# Side-chain requirements of a minibinder against a DUF3572 protein

The target is a DUF3572 domain-containing protein from Rhodospirillales, or possibly one domain of it. The site is a mostly helical surface, with hydrophobic and charged side chains and adjoining loops.

Target sequence: MDPFKTYEPKPRPVAMKMTPGDAETIALQVVAWIIGDDTMRDRFISITGCGADDLRNRIDQPAFLGSVLDFLLADESSVLAFADHVGLPPDVAMMARAKLPGWSAPN

Starting minibinder, 81 residues: NNFFFSSSLSRAERRAYERAKKELRRLGILGDIEEIIEKIEERFKDNPKALLYFLLILFKLFTKEYEEYLERVKKEKKEKQ

Predicted structure:
């Protein structure tokens, strides 16, 4: 069963209308959450090797914002924690990822 | 035209933005903060919400680095006594 069938008639999910600008805003909210939580910040640095100086210099790059979402999406509990933190549906991170560079859809 | 944030942000969001800029400038002993602010304001001129979050992220990063810098300076002073 392919849950990603091409077009749904339901207009309710805000993420169906997500712009690239909305996706950038979501990615920046993820960064703000990561650096504001000592555990998430340390894990982000450990996995990505991206320290504060590197983050500062790259955070304006859409491809980098996409990689932050990849970090988040690699761990389902982190996705749920983020969504709960910002009060948004859990699928918003995946939808934002699709709007930023460097994303490859699996066949 | 420089900036769209005042026309697109709520009053509370504008206050947070202006406060974050003020605090970043107070921490500007790093020497490049005005160039960073100008770069992000141009980069996100069409997305005021993203600009707000970017500026708040920079504030958190500079505050954390500044605290770590101060701790290193204090440690070096004690060791040289």

All structures and binding effects here are computed, and none of the binders has been made or assayed. Each variant is compared with the template, the best design so far. Mutated residues always belong to the binder, and the residues they touch to the target.

## 1. Positions 57 and 61

Alanine goes in place of Ile57, which packs against target Leu28, Val31, Ala32, Ile35 and Ile59, and isoleucine in place of Leu61, which meets Ile35, Ala52 and Leu55. The predicted consequence is weakened binding. No reliable pose emerges, perhaps because two hydrophobic contacts on the binder's third helix change together.

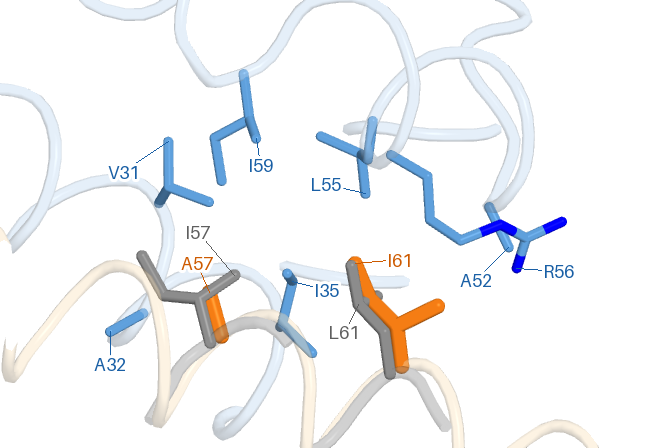
Positions 57 and 61 (old side chains gray, new orange) with target Val31, Ile35 and Leu55 (blue). These views use one predicted model apiece and draw its polar contacts as dashes; a bond that most other predictions lack is treated as absent in the text.

## 2. Positions 49 and 61

This variant has leucine in place of Lys49, which grazes target Thr25, and isoleucine in place of Leu61, neighbor of Ile35, Ala52 and Leu55. The complex is predicted to be less tight than the template's. Its geometry is uncertain, and neither mutation can be singled out.

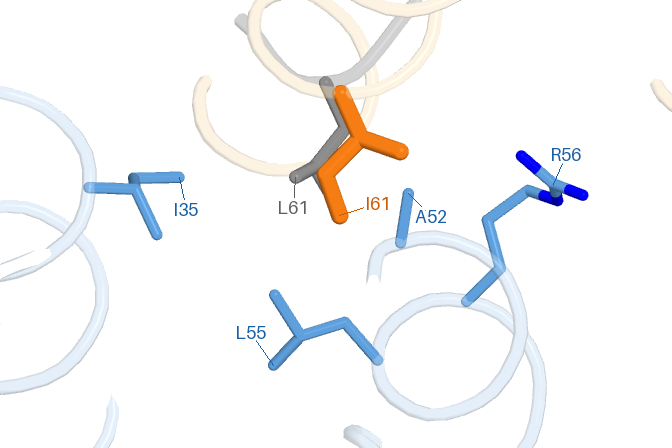
Isoleucine in place of Leu61, with target Ile35, Ala52 and Leu55.

## 3. Positions 49 and 57

Histidine stands in place of Lys49, beside target Thr25, and proline in place of Ile57, on the hydrophobic patch around Val31. The pair is predicted to make the binder bind worse. Docking is unresolved; proline lacks an amide hydrogen and plausibly disrupts the third helix.

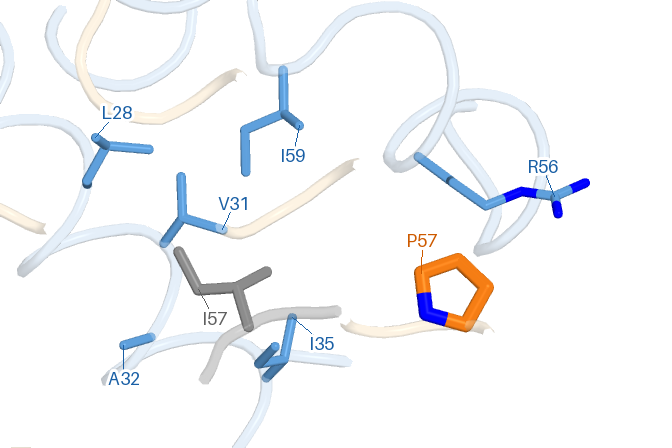
Proline in place of Ile57, overlaid on the template's pose near target Val31 and Ala32.

## 4. Positions 18, 54 and 61

The mutations are arginine in place of Glu18, which has no steady contact, methionine in place of Phe54, on target Ile59 and Asp60, and isoleucine in place of Leu61, on Ile35, Ala52 and Leu55. Binding is expected to increase, and this variant becomes the template.

Met54 lies against Leu28 and Ile59, Ile61 meets Leu55 and Arg56, and Arg18 makes no lasting contact. Binder Phe5 gains target Met18, while binder Lys39 loses its salt bridge to Asp60. Flexible methionine may fit better than a rigid ring, though no mutation is isolated. Evidently Ile61 can be accommodated in suitable company.

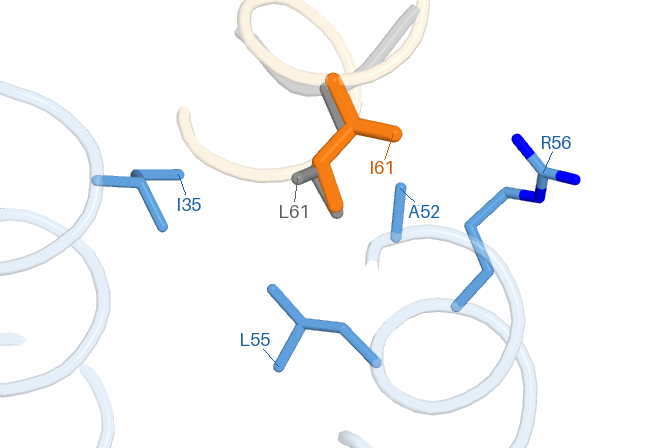
Isoleucine in place of Leu61, with target Leu55 and Arg56.

## 5. Positions 43, 57 and 60

Lysine goes in place of Arg43, here just brushing target Asp60, glutamine in place of Ile57, on the Val31 patch, and arginine in place of Lys60, on Ile35. The modelled result is greatly weakened binding. No dependable pose remains, possibly because a polar amide suits the hydrophobic patch poorly.

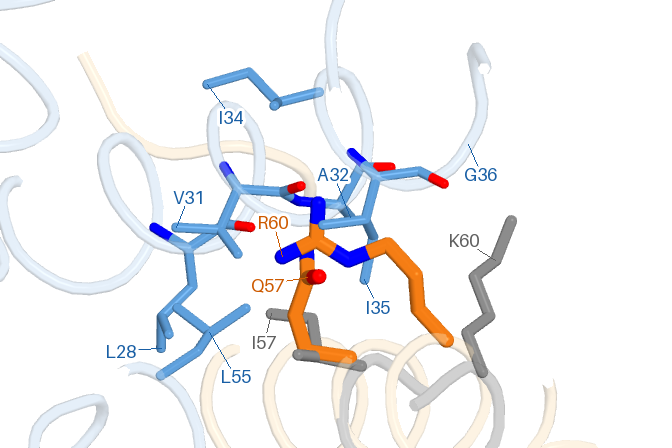
Glutamine in place of Ile57 and arginine in place of Lys60, overlaid near target Val31 and Ile35.

## 6. Positions 47 and 50

Proline comes in place of Asn47, which hydrogen-bonds to target Thr25 and the Gly21 backbone, and phenylalanine in place of Ala50, which grazes Thr25 and Leu28. The complex is predicted to be far less tight. Its arrangement is unclear. Proline cannot donate those hydrogen bonds, and the ring may lack room.

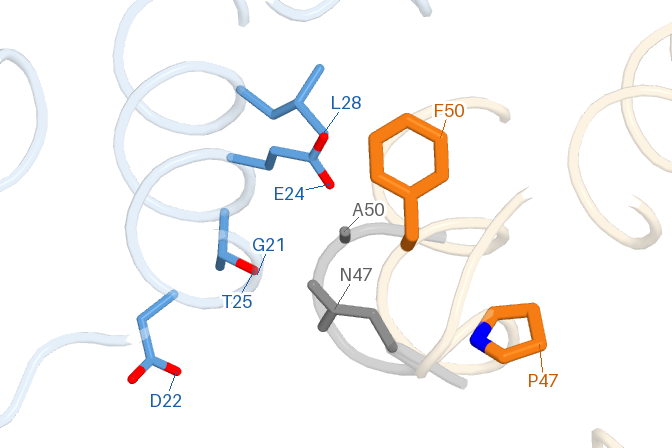
Proline in place of Asn47 and phenylalanine in place of Ala50, overlaid near target Gly21 and Thr25.

## 7. Positions 5 and 60

The variant carries leucine in place of Phe5, which touches target Met18, Asp22 and Ile26, and glutamine in place of Lys60, on Ile35. It is predicted to bind about as well, and the template stays. Gln60 keeps Ile35, whereas Leu5 has no steady partner, suggesting that this loop contact is dispensable.

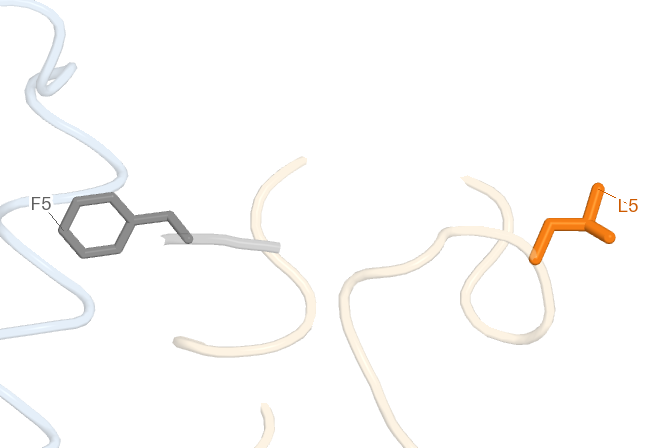
Leucine in place of Phe5, with the template overlaid and no target residue near enough to draw.

## 8. Positions 50, 60 and 64

Threonine goes in place of Ala50, near target Thr25 and Leu28, glutamine in place of Lys60, on Ile35, and glutamate in place of Lys64, whose charge sits near Arg41. Binding is expected to fall sharply. No credible pose results, although glutamate should complement Arg41. Since Gln60 was tolerated earlier, suspicion falls on the other two mutations.

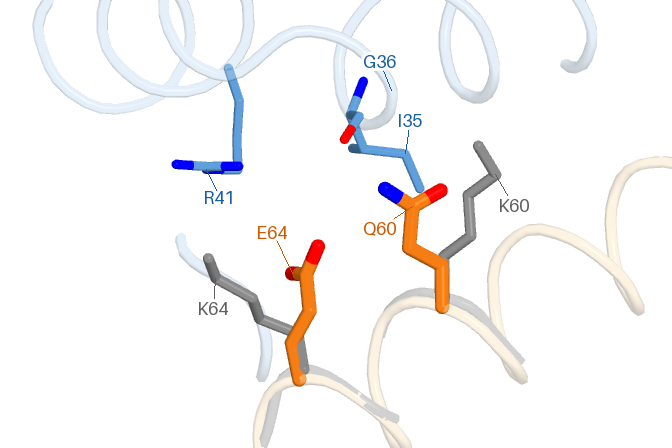
Glutamine in place of Lys60 and glutamate in place of Lys64, overlaid near target Ile35 and Arg41.

## 9. Positions 2 and 57

Tryptophan stands in place of Asn2, which skims target Met16, and phenylalanine in place of Ile57, on Leu28, Val31, Ala32 and Ile35. The predicted consequence is much weaker binding. The binder finds no settled position, perhaps because a ring at 57 holds the helices apart.

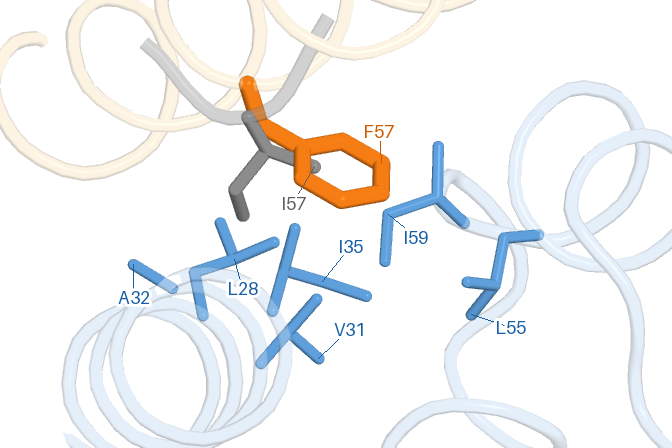
Phenylalanine in place of Ile57, with target Leu28, Val31, Ala32 and Ile35.

## 10. Positions 57 and 62

Glutamate comes in place of Ile57, on the target's Val31 patch, and isoleucine in place of Phe62, which rests on Arg56. The modelled complex is far less tight than the template's. Its pose is unreliable, and burying a carboxylate among hydrophobic side chains is a likely cost.

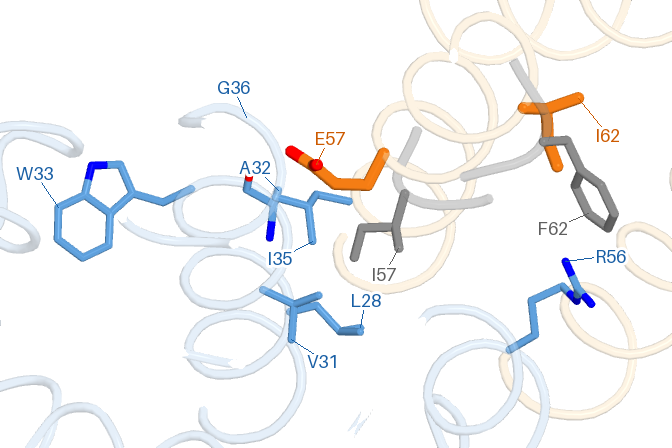
Glutamate in place of Ile57 and isoleucine in place of Phe62, overlaid near target Val31 and Arg56.

## 11. Positions 60 and 64

Alanine goes in place of Lys60, on target Ile35, and phenylalanine in place of Lys64, close to Arg41. The mutations are predicted to improve binding, and both are carried forward. Ala60 touches Ile35 only lightly, as Phe64 does Ala52. The gain may therefore owe more to removing positive charge near Arg41 than to new packing.

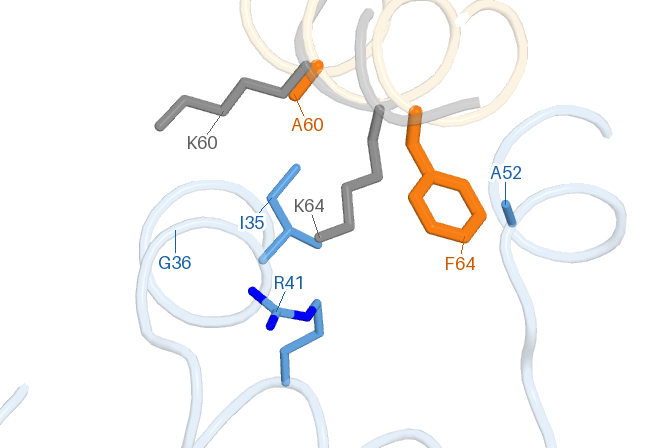
Alanine in place of Lys60 and phenylalanine in place of Lys64, with target Ile35, Arg41 and Ala52.

## 12. Positions 4, 5 and 62

The mutations are tyrosine in place of Phe4, on target Met16, Leu88 and Pro89, arginine in place of Phe5, on Met16, Met18, Asp22 and Ile26, and glutamate in place of Phe62, on Arg56. Binding is expected to stay roughly level, so the template is retained. Tyr4 meets Met16, Met18, Leu88 and Val92, Arg5 only brushes Asp22, and Glu62 forms a salt bridge with Arg56. Gains and losses appear to cancel.

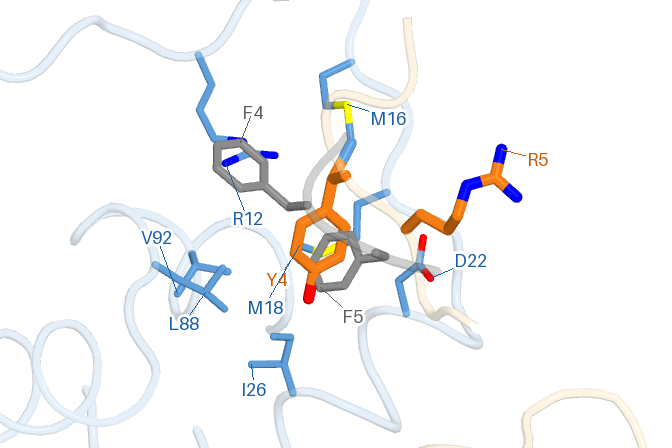
Tyrosine in place of Phe4 and arginine in place of Phe5, with target Met16, Met18 and Asp22.

## 13. Positions 50 and 54

Threonine stands in place of Ala50, beside target Thr25 and Leu28, and isoleucine in place of Met54, on Ile59. The computed effect is severely weakened binding. No convincing pose appears. Both newcomers branch at the β-carbon, which may crowd the interface or destabilize the helix.

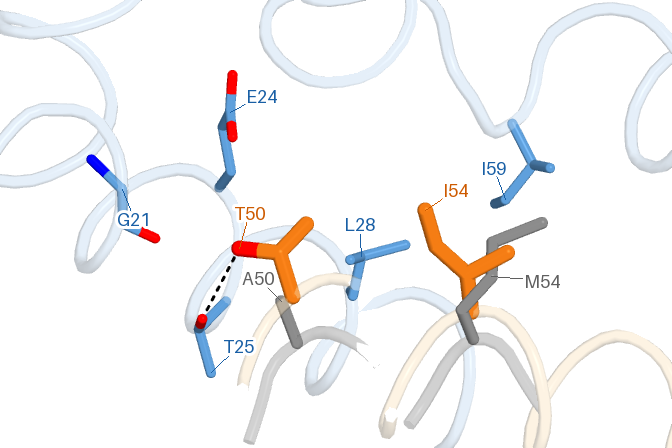
Threonine in place of Ala50 and isoleucine in place of Met54, with target Thr25, Leu28 and Ile59.

## 14. Positions 43 and 65

Proline goes in place of Arg43, which here salt-bridges target Glu24 and hydrogen-bonds to the Asp60 backbone, and aspartate in place of Glu65, which pairs with Arg56 but lies near Asp53. The complex is predicted to be much less tight. The binder shifts, and neither new residue holds a contact. Losing both salt bridges probably outweighs the packing gained elsewhere.

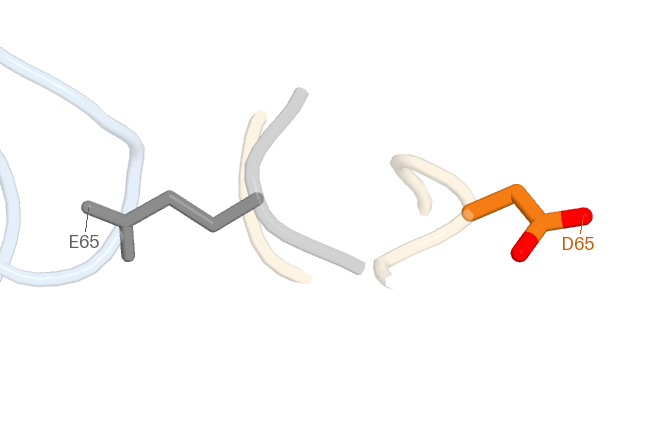
Aspartate in place of Glu65, with the template overlaid and no target residue near enough to draw.

## 15. Positions 5 and 43

Methionine comes in place of Phe5, around target Met18, and isoleucine in place of Arg43, partner of Glu24 and Asp60. The pair is predicted to make binding far worse. No pose can be trusted. Position 5 has tolerated other changes, so the missing arginine is the likelier cause.

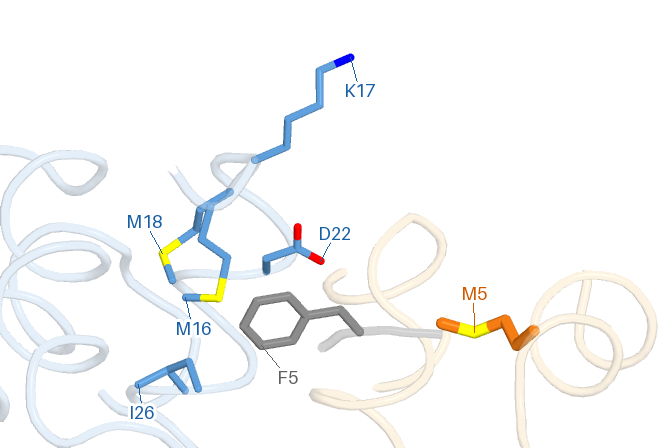
Methionine in place of Phe5, overlaid near target Met16, Met18 and Ile26.

## 16. Positions 57, 62 and 64

This variant has phenylalanine in place of Ile57, on the target's Val31 patch, tryptophan in place of Phe62, on Arg56, and valine in place of Phe64, just reaching Ala52. Binding is expected to drop steeply. The docking is indeterminate, again consistent with excess bulk at 57.

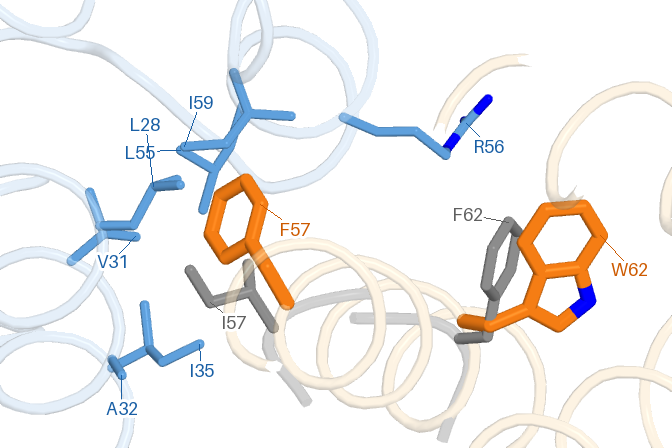
Phenylalanine in place of Ile57 and tryptophan in place of Phe62, overlaid near target Val31 and Arg56.

## 17. Positions 40 and 57

Valine goes in place of Ile40, which has no steady contact, and alanine in place of Ile57, on target Leu28, Val31, Ala32 and Ile35. The predicted consequence is strengthened binding, making this the template.

The pose shifts. Val40 has no stable partner and Ala57 keeps only Val31 and Ala32, but binder Met54, Ala60 and Ile61 gain packing on target Leu28, Ile35 and Ala52, respectively. A smaller side chain may let the helix settle closer. Ala57 fared worse in variant 1, so any benefit seems to depend on Val40 or the intervening mutations.

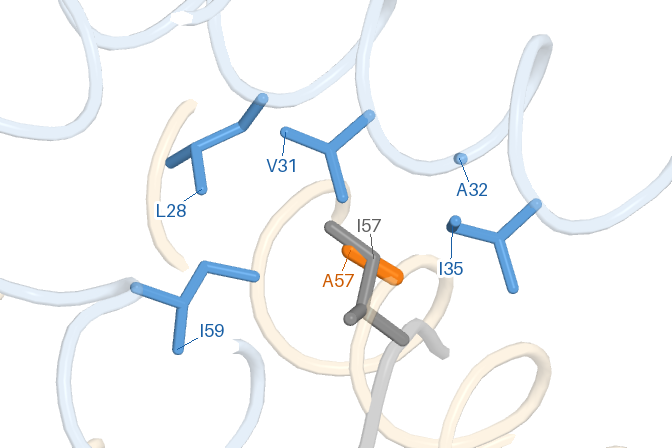
Alanine in place of Ile57, with target Val31 and Ala32.

## 18. Positions 14 and 27

Lysine stands in place of Arg14 and tyrosine in place of Leu27, neither of which steadily touches the target. The complex is predicted to be tighter, and both mutations are kept. The new residues also lack contacts, but binder Leu30 gains a backbone hydrogen bond to target Arg56, and binder Tyr53 regains one to Gln29. The effect is presumably indirect.

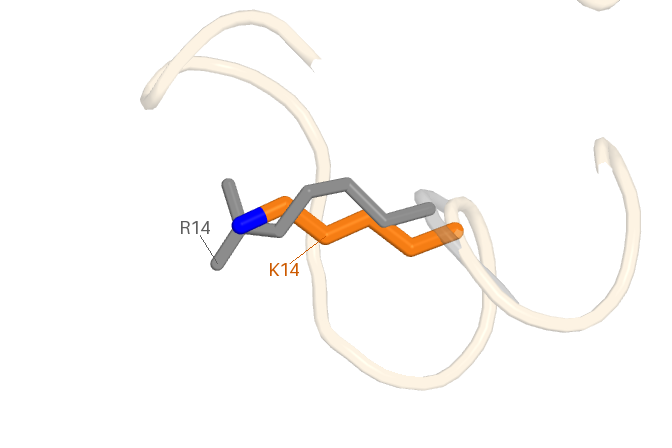
Lysine in place of Arg14, with no target residue near enough to draw.

## 19. Positions 53 and 57

Leucine goes in place of Tyr53, which packs on target Leu28 and hydrogen-bonds to Gln29, and methionine in place of Ala57, on Val31 and Ala32. The mutations are predicted to make binding much worse. No well-defined pose survives. Leucine cannot make the hydrogen bond, and methionine may be too long.

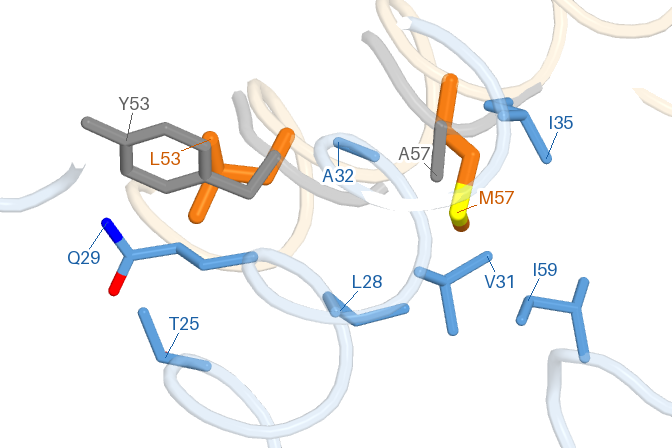
Leucine in place of Tyr53 and methionine in place of Ala57, with target Leu28, Gln29 and Ala32.

## What the target asks of a binder

The best design is variant 18, which also inherits the mutations of variants 4, 11 and 17. Its interface is modelled confidently, and it is predicted to bind far better than the starting design.

Its sequence: NNFFFSSSLSRAEKRAYRRAKKELRRYGILGDIEEIIEKVEERFKDNPKALLYMLLALFAIFTFEYEEYLERVKKEKKEKQ

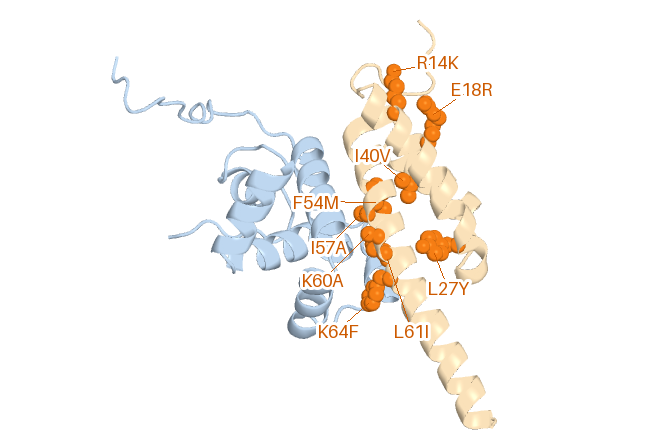
The final complex, with the target pale blue, the binder pale orange and side chains differing from the start as orange spheres.

The predictions favor a closely fitting hydrophobic face on the binder's third helix: alanines at 50, 57 and 60 against target Thr25, Val31/Ala32 and Ile35, methionine at 54 on Leu28 and Ile59, and isoleucine at 61 on Ala52, Leu55 and Arg56. Phenylalanine at 64 packs against Arg41, Ile45 and Ala52.

Around this face, they favor keeping the polar anchors: binder Arg43 to target Glu24, Asn47 to Gly21 and Thr25, Tyr53 to Gln29, and Glu65 to Arg56. Position 62 accommodates phenylalanine or glutamate, and position 5 appears permissive.

They disfavor proline at the interface, polar or bulky residues at 57, enlarging Ala50, replacing Arg43, and probably positive charge beside target Arg41. Because mutations always came in groups, each preference is an inference that may depend on its neighbors.